The target is a bacteriocin immunity protein from Lacticaseibacillus.

Target sequence: MAVDEKQALIAKMLKLQHLFEPQTDEISQEVVVKIKQVVDRLAKKRIQGANIEPEVHPVSIFIRDRMLDHHYQITAEQRDALFDMEEAAQEIAKKFFISFPGISGPL

Starting nanobody, numbered sequentially along the chain: QVQLQESGGGLVQAGGSLRLSCKASGITVKDYLMTWYRQAPGKERELVALIHTDGFTVTVDSVKGRFTISRDNVQNTVYLEMNNLKPEDTAVYYCNAFNAETVQDYWGQGTQVTVSS

This is the structural model for those sequences.
Amino acid sequence: MAVDEKQALIAKMLKLQHLFEPQTDEISQEVVVKIKQVVDRLAKKRIQGANIEPEVHPVSIFIRDRMLDHHYQITAEQRDALFDMEEAAQEIAKKFFISFPGISGPL
Amino acid sequence: QVQLQESGGGLVQAGGSLRLSCKASGITVKDYLMTWYRQAPGKERELVALIHTDGFTVTVDSVKGRFTISRDNVQNTVYLEMNNLKPEDTAVYYCNAFNAETVQDYWGQGTQVTVSS
């Protein structure tokens, strides 16, 4: 169950990576590198449960900061893939939080 | 120097099977995020499957249940077992090795897979 959800999240991240890979500008290439590094971390067996969703945040923040501060534009397809990744990570976090009542609430 | 050598491609009928190999030299495959990509004519390269240094694997939905990635650390080789092949699997398949700490990326030359109906 948890392994299947992490695999599905990583698949969504790989879709996002694919959508940026053809773009050769510096920011797009940095997005690809960031995604690959996070996928590497997420795939480690010790990254489970509540530890999954925080690992995704650096990708989201990187892209969104560039859109805000550097006039970086992304396609509708890239935006939808970004949202799909974020939603999948949040759904995993919600499921773990419910399943682990000894630790309550967001930080 | 680092070399990744793909092999095992060819022509196969729909429903058939192939096993691709990616033999590495100059790196140890166990220490890299090893990935199979494919690129069909007129299309962009897409990821197919990966195997992490810990042995965790991912396959994309379009090939899930049909393709399996594996690693042989003694032979220093990564495999892609492809079953129930379909014409849409026709592409050049590439092996990639990525090290997240050094941000190093190595590519093989590719091997052609052609699936006839």

All structures and binding outcomes here were computed, not measured.

## Mutant 1: V29I, H52I, V103L

In the nanobody's CDR2, His52 hydrogen-bonded to target Asp40 and lay against Ala43 and Lys44. Val103 in CDR3 touched target Val33, while Val29 in CDR1 had no steady contact.

Predicted affinity was about the same, and the starting design remained the current lead. Ile52 kept only target Ala43, Leu103 moved to target Gln37, and Ile29 stayed uninvolved. Gains elsewhere, including a hydrogen bond from framework Tyr37 to target Glu21, may have offset the losses.

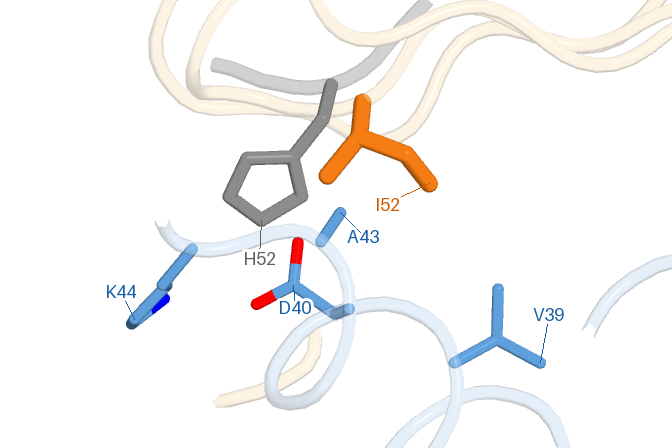
H52I beside target Asp40, Ala43 and Lys44, with the old side chain gray, the new one orange and target residues blue. Here and below, any dashes link polar atoms that lie close in one sampled model; a bond that most other predictions lack is treated as absent in the text.

## Mutant 2: T53D, V103G

Thr53 in CDR2 had no steady partner, and Val103 rested on target Val33.

The modelled interface improved greatly, making this the current lead. Asp53 reached target Lys44, Gly103 only grazed target Val33, and the binder's Phe98 gained target Gln37. An acid near lysine plausibly helped, as might a more flexible CDR3, but neither swap was tested alone.

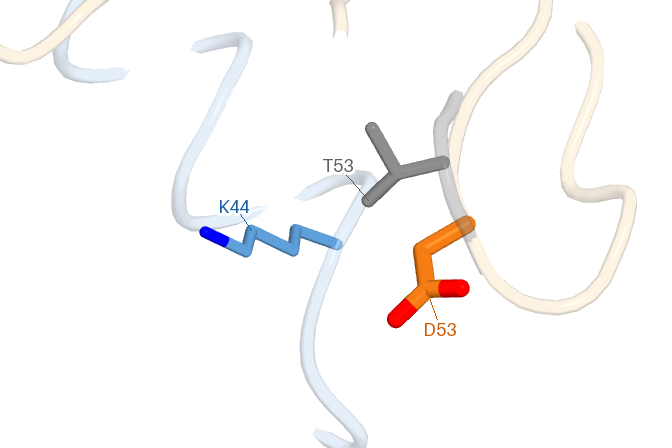
T53D beside target Lys44.

## Mutant 3: V29F, H52I, F56S

Phe56 in CDR2 lay against target Lys6, Gln7, Ile10 and Ala43. His52 hydrogen-bonded to target Asp40, and Val29 had no lasting contact.

By the model, this mutant was far less likely to bind. No reliable complex emerged, perhaps because an aromatic contact and a hydrogen bond were removed together.

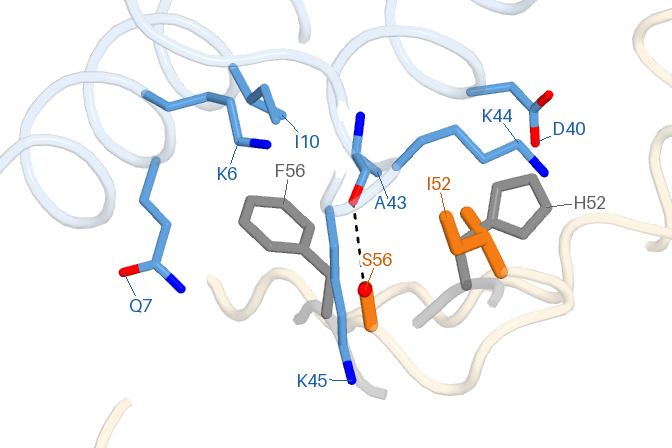
F56S and H52I with target Lys6, Gln7, Ile10, Asp40 and Ala43.

## Mutant 4: F56S

This single swap put serine in place of the ring that covered target Ile10, Ala43 and their neighbours.

Predicted affinity was much lower, and the nanobody could not be placed with confidence. In this background, the ring's nonpolar surface appeared important.

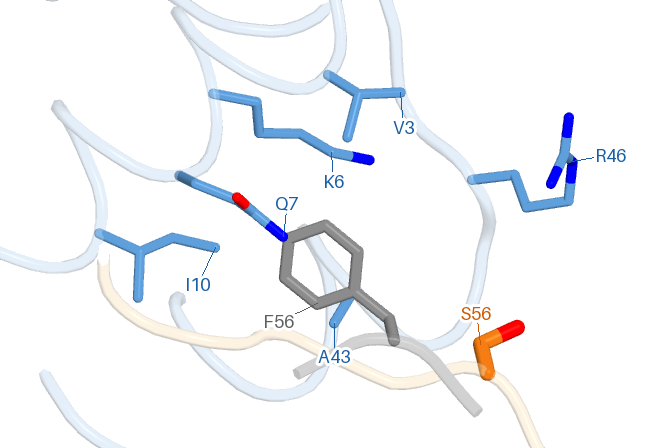
F56S with target Lys6, Gln7, Ile10 and Ala43.

## Mutant 5: D53Y, V58L, A100Q

In CDR2, Asp53 touched target Lys44, and Val58 met target Gln7, Ile10 and Ala11. Ala100 in CDR3 rested on target Asp40, its backbone hydrogen-bonded to target Gln37.

The swaps were expected to reduce affinity sharply, and gave no dependable binding geometry. Each enlarged a side chain, so crowding was a possible cause.

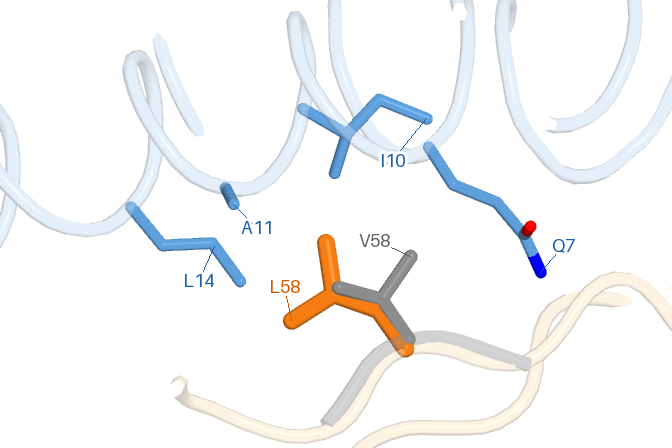
V58L, overlaid on the earlier design's pose, with target Gln7, Ile10, Ala11 and Leu14.

## Mutant 6: T28I, H52I

Thr28 in CDR1 made no steady contact, whereas His52 engaged target Asp40 and Ala43.

The modelled interface deteriorated badly. Ile28 found no partner, and Ile52 touched target Val39, Asp40 and Ala43 without hydrogen bonding. That loss may have outweighed a new salt bridge from Asp53 to target Lys44.

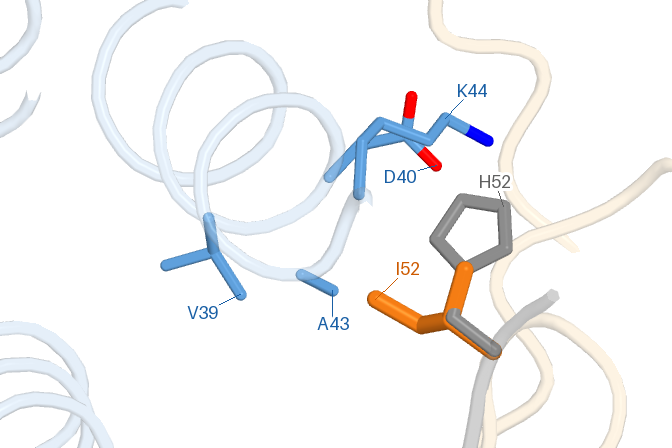
H52I with target Val39, Asp40, Ala43 and Lys44.

## Mutant 7: F98Y, A100S, G103L

Within CDR3, Phe98 lay on target Lys36 and Gln37, Ala100 met target Gln37 and Asp40, and Gly103 brushed target Val33.

Predicted affinity was lower. Tyr98 extended to target Asp40, Ser100 hydrogen-bonded to it, and Leu103 skimmed target Gln37. The backbone bond to Gln37 disappeared, as did His52's packing against target Asp40, so the new contacts may have displaced better ones.

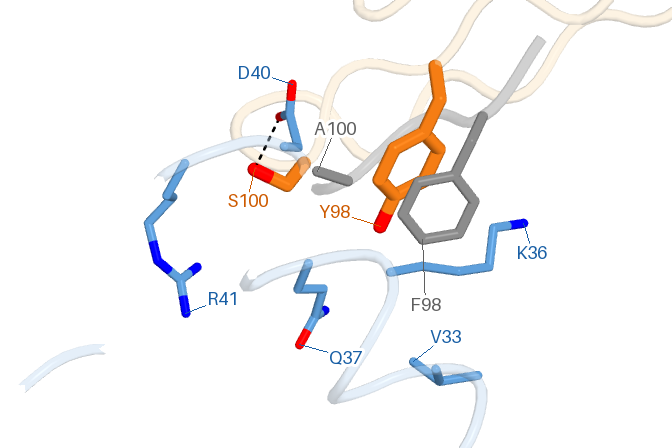
F98Y and A100S with target Lys36, Gln37 and Asp40.

## Mutant 8: L50R, T57E, V58P

In CDR2, Leu50 touched target Leu14, the Thr57 backbone hydrogen-bonded to target Gln7, and Val58 met target Gln7, Ile10 and Ala11.

Binding became far less likely in the model, with no settled orientation. Arginine probably suited the nonpolar patch poorly, and proline may have distorted the backbone.

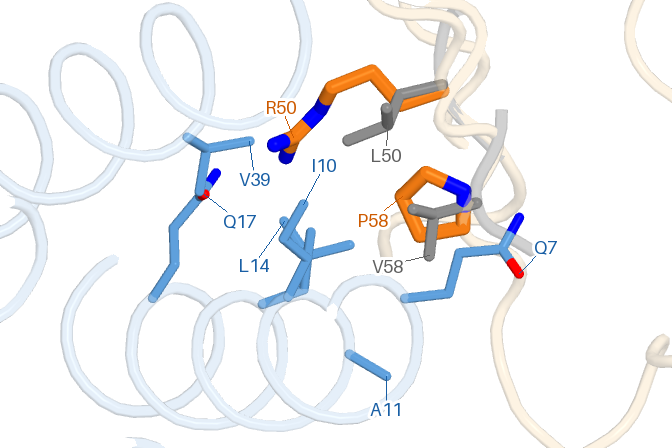
L50R and V58P, overlaid on the earlier design's pose, with target Gln7, Ile10 and Leu14.

## Mutant 9: D53Q, F56Y, F98I

Asp53 contacted target Lys44, Phe56 covered the patch around target Ile10, and Phe98 lay along target Lys36 and Gln37.

Predicted affinity fell steeply, and the complex was too uncertain to interpret. The lost charge, the added hydroxyl or the missing CDR3 ring could each have contributed.

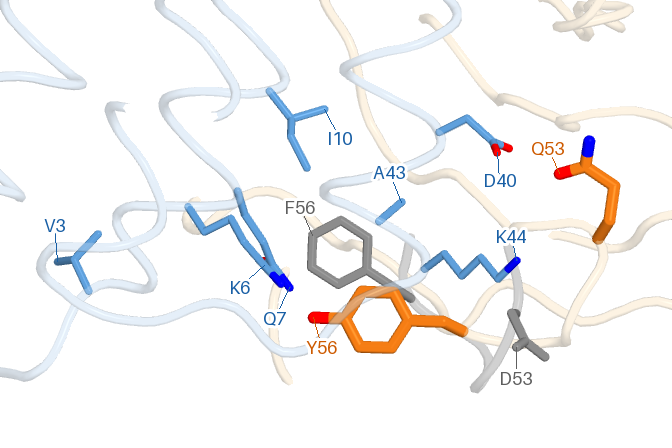
F56Y and D53Q with target Gln7, Ile10, Ala43 and Lys44.

## Mutant 10: D53T, F56L, G103V

These swaps replaced the acid beside target Lys44, the ring over target Ile10 and the glycine near target Val33.

The model made this mutant much less likely to bind and offered no trustworthy placement. Positions 53 and 103 had reverted to their starting residues, presumably undoing the earlier gain and obscuring leucine's own effect.

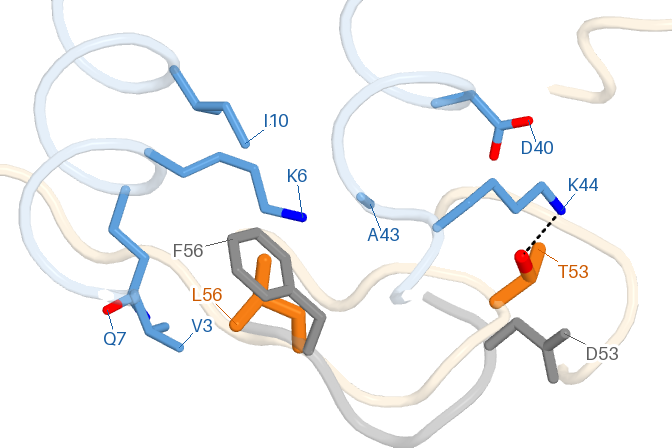
F56L and D53T with target Gln7, Ile10, Ala43 and Lys44.

## Mutant 11: H52I

His52, which hydrogen-bonded to target Asp40 and touched Ala43, was now swapped alone.

The modelled interface deteriorated greatly. Ile52 still touched both residues, but its side chain could not hydrogen-bond, and Asp53 lost target Lys44. Histidine's polar contact seemed to matter here, although mutant 1 had tolerated its loss in another setting.

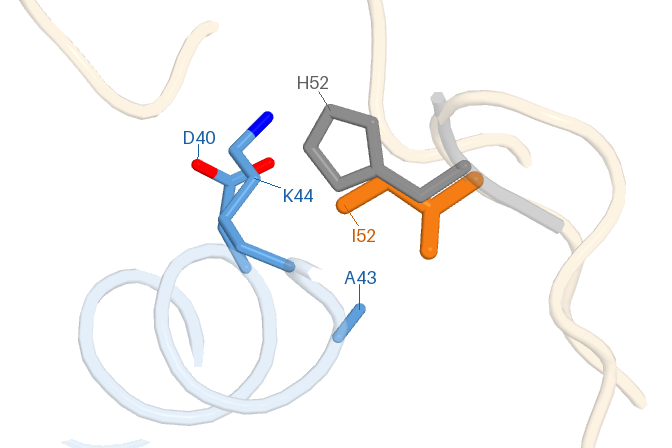
H52I with target Asp40, Ala43 and Lys44.

## Mutant 12: L33Y, F56S, T57H

The binder's Leu33, in CDR1, touched target Asp40. Phe56 covered target Ile10, and Thr57 bonded through its backbone to target Gln7.

Predicted affinity was far lower, with no credible arrangement of the chains. F56S alone had done likewise, and the added swaps failed to compensate.

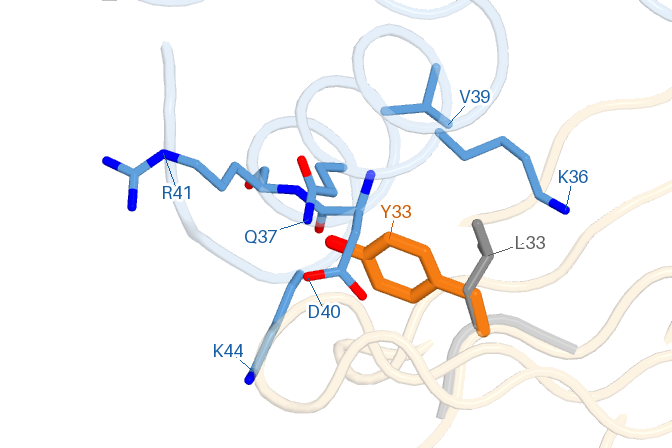
L33Y, overlaid on the earlier design's pose, with target Lys36, Val39 and Asp40.

## Mutant 13: D105N

Asp105 in CDR3 formed a salt bridge with target Lys36.

The swap was expected to reduce affinity severely, and left the binding mode unresolved. Asparagine is close to aspartate in size but neutral, which suggested that the charge itself mattered.

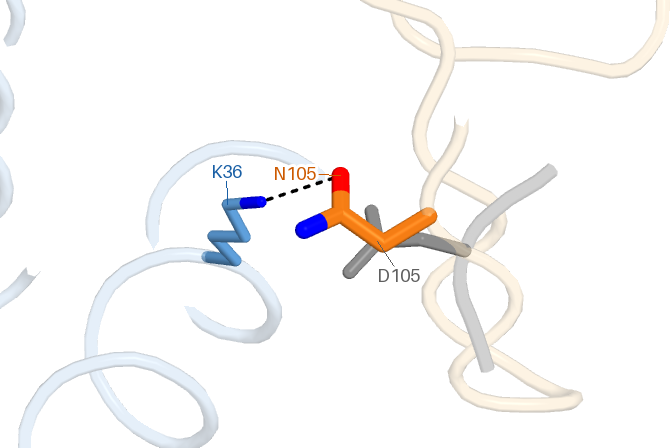
D105N beside target Lys36.

## Mutant 14: L33M, H52I, F56S

Leu33 and His52 both contacted target Asp40, while Phe56 spanned target Lys6, Gln7, Ile10 and Ala43.

The modelled interface improved, and this mutant became the current lead. Met33 reached target Lys36 as well as Asp40, Ile52 fitted against target Asp40, Ala43 and Lys44, and Ser56 hydrogen-bonded to the backbone of target Ala43. Asp53 formed a salt bridge with target Lys44, although packing on target Ala11 and Leu14 by Val58 and Leu50 was lost.

H52I and F56S had each been very damaging alone, so the effects did not simply add. CDR2 may have settled differently with both rings gone, or flexible methionine may have enabled the fit.

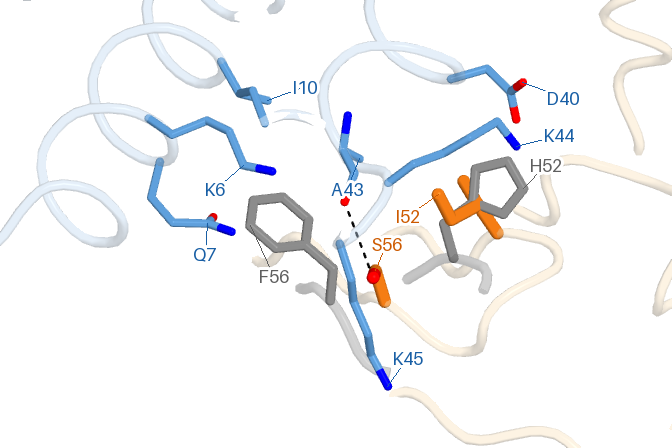
F56S and H52I with target Ile10, Asp40, Ala43 and Lys44.

## Mutant 15: L50I, F98Y

Leu50 now only brushed target Leu14 and Val39, while Phe98 still lay on target Lys36 and Gln37.

Predicted affinity dropped greatly, and no convincing complex formed. Isoleucine's branching or tyrosine's hydroxyl may have fitted poorly, conservative as both swaps were.

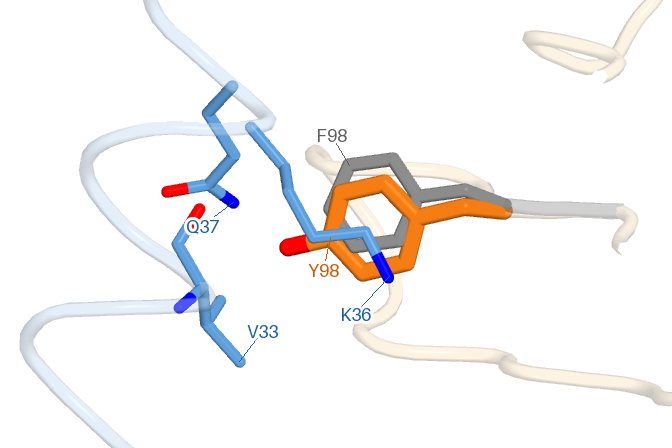
F98Y, overlaid on the earlier design's pose, with target Val33, Lys36 and Gln37.

## Mutant 16: Q104V

Gln104 in CDR3 had no steady contact with the target.

This swap was expected to enhance affinity and was carried into the current lead. Val104 had no steady partner either, so its contacts did not explain the gain. It might have stabilized the loop next to the binder's Asp105.

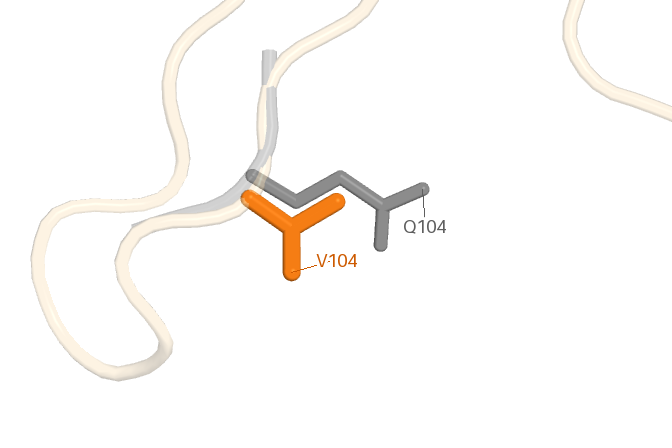
Q104V, with no target residue close enough to be drawn.

## Mutant 17: F98W, D105Y

Phe98 now touched target Val33, Lys36 and Gln37, and Asp105 paired with that same lysine.

By the model, binding was far less likely, and its geometry was uncertain. Losing the charge could have sufficed, as D105N suggested, so tryptophan's effect remained unknown.

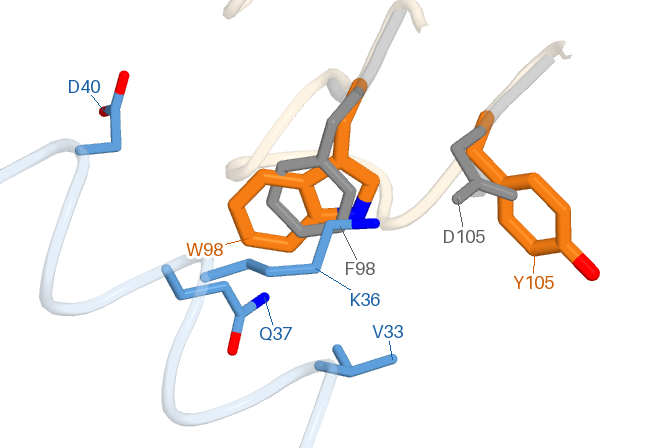
F98W and D105Y, overlaid on the earlier design's pose, with target Val33, Lys36 and Gln37.

## Mutant 18: I52D, S56D, D105A

Ile52 sat against target Asp40, Ala43 and Lys44, Ser56 bonded to the target's Ala43 backbone, and Asp105 paired with target Lys36.

Predicted affinity was much lower, without a reliable structure. Alanine could not keep the salt bridge, and the new acids may have been repelled by target Asp40.

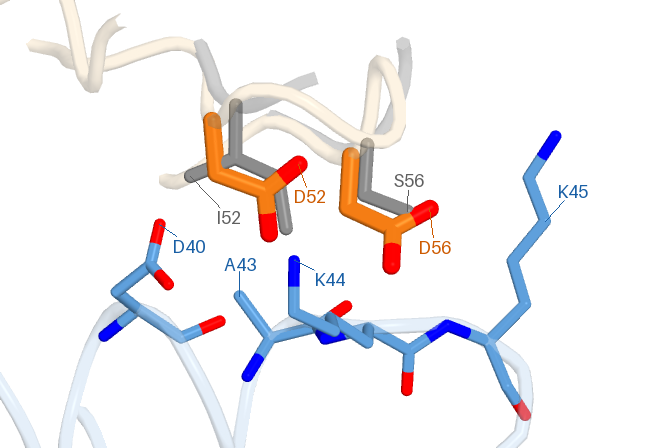
S56D and I52D, overlaid on the earlier design's pose, with target Asp40, Ala43, Lys44 and Lys45.

## Mutant 19: E101H, G103M

In CDR3, Glu101 lightly touched target Gln37, and Gly103 grazed target Val33 and Gln37.

The modelled interface deteriorated sharply. Met103 settled against target Val33, while His101 had no steady partner. These contacts gave no clear reason, though the loop's altered charge or flexibility might have been responsible.

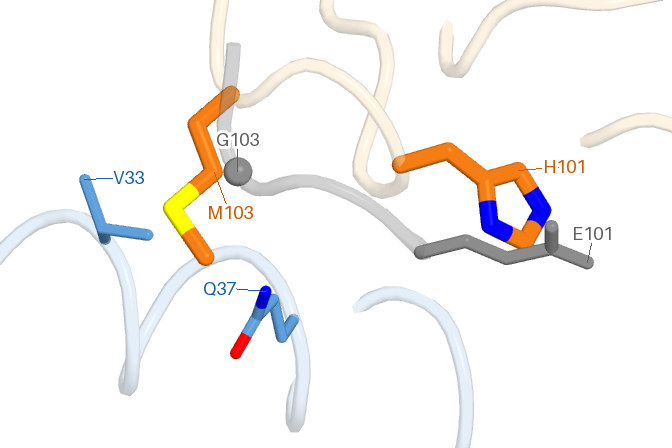
G103M and E101H with target Val33 and Gln37.

## What this target wants

The best design was mutant 16, carrying L33M, H52I, T53D, F56S, V103G and Q104V. Its interface was confidently modelled, and its predicted affinity was far higher than the starting nanobody's.

Final sequence: QVQLQESGGGLVQAGGSLRLSCKASGITVKDYMMTWYRQAPGKERELVALIIDDGSTVTVDSVKGRFTISRDNVQNTVYLEMNNLKPEDTAVYYCNAFNAETGVDYWGQGTQVTVSS

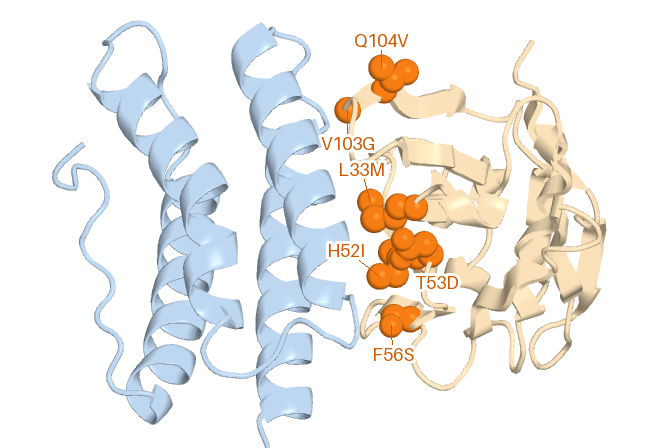
The final complex, with the target pale blue, the binder pale orange and side chains that differ from the start as orange spheres.

The predictions favored acids facing the target's lysines: Asp105 for target Lys36 and, less directly tested, Asp53 for target Lys44. Along the target helix from Val33 to Ala43, they favored the binder's nonpolar Met33, Ile52 and Phe98, plus a small Ala100 whose backbone bonded to target Gln37. Val58 covered target Ile10. Several residues that were never varied completed the interface: Tyr37 and Asp54 hydrogen-bonded to the target, the first at Gln17 and Glu21 and the second at Lys45, while Leu47 met target Leu14 and Glu44 met target Pro22.

Binder positions 33, 52 and 56 were best treated as a set. The model accepted Leu33 with His52 and Phe56, preferred Met33 with Ile52 and Ser56, and penalized either CDR2 swap alone. It also disfavored neutralizing Asp105. Mutants that replaced Phe98, Val58 or Gly103 all fared worse in the predictions too, though each carried other swaps that may have shared the blame.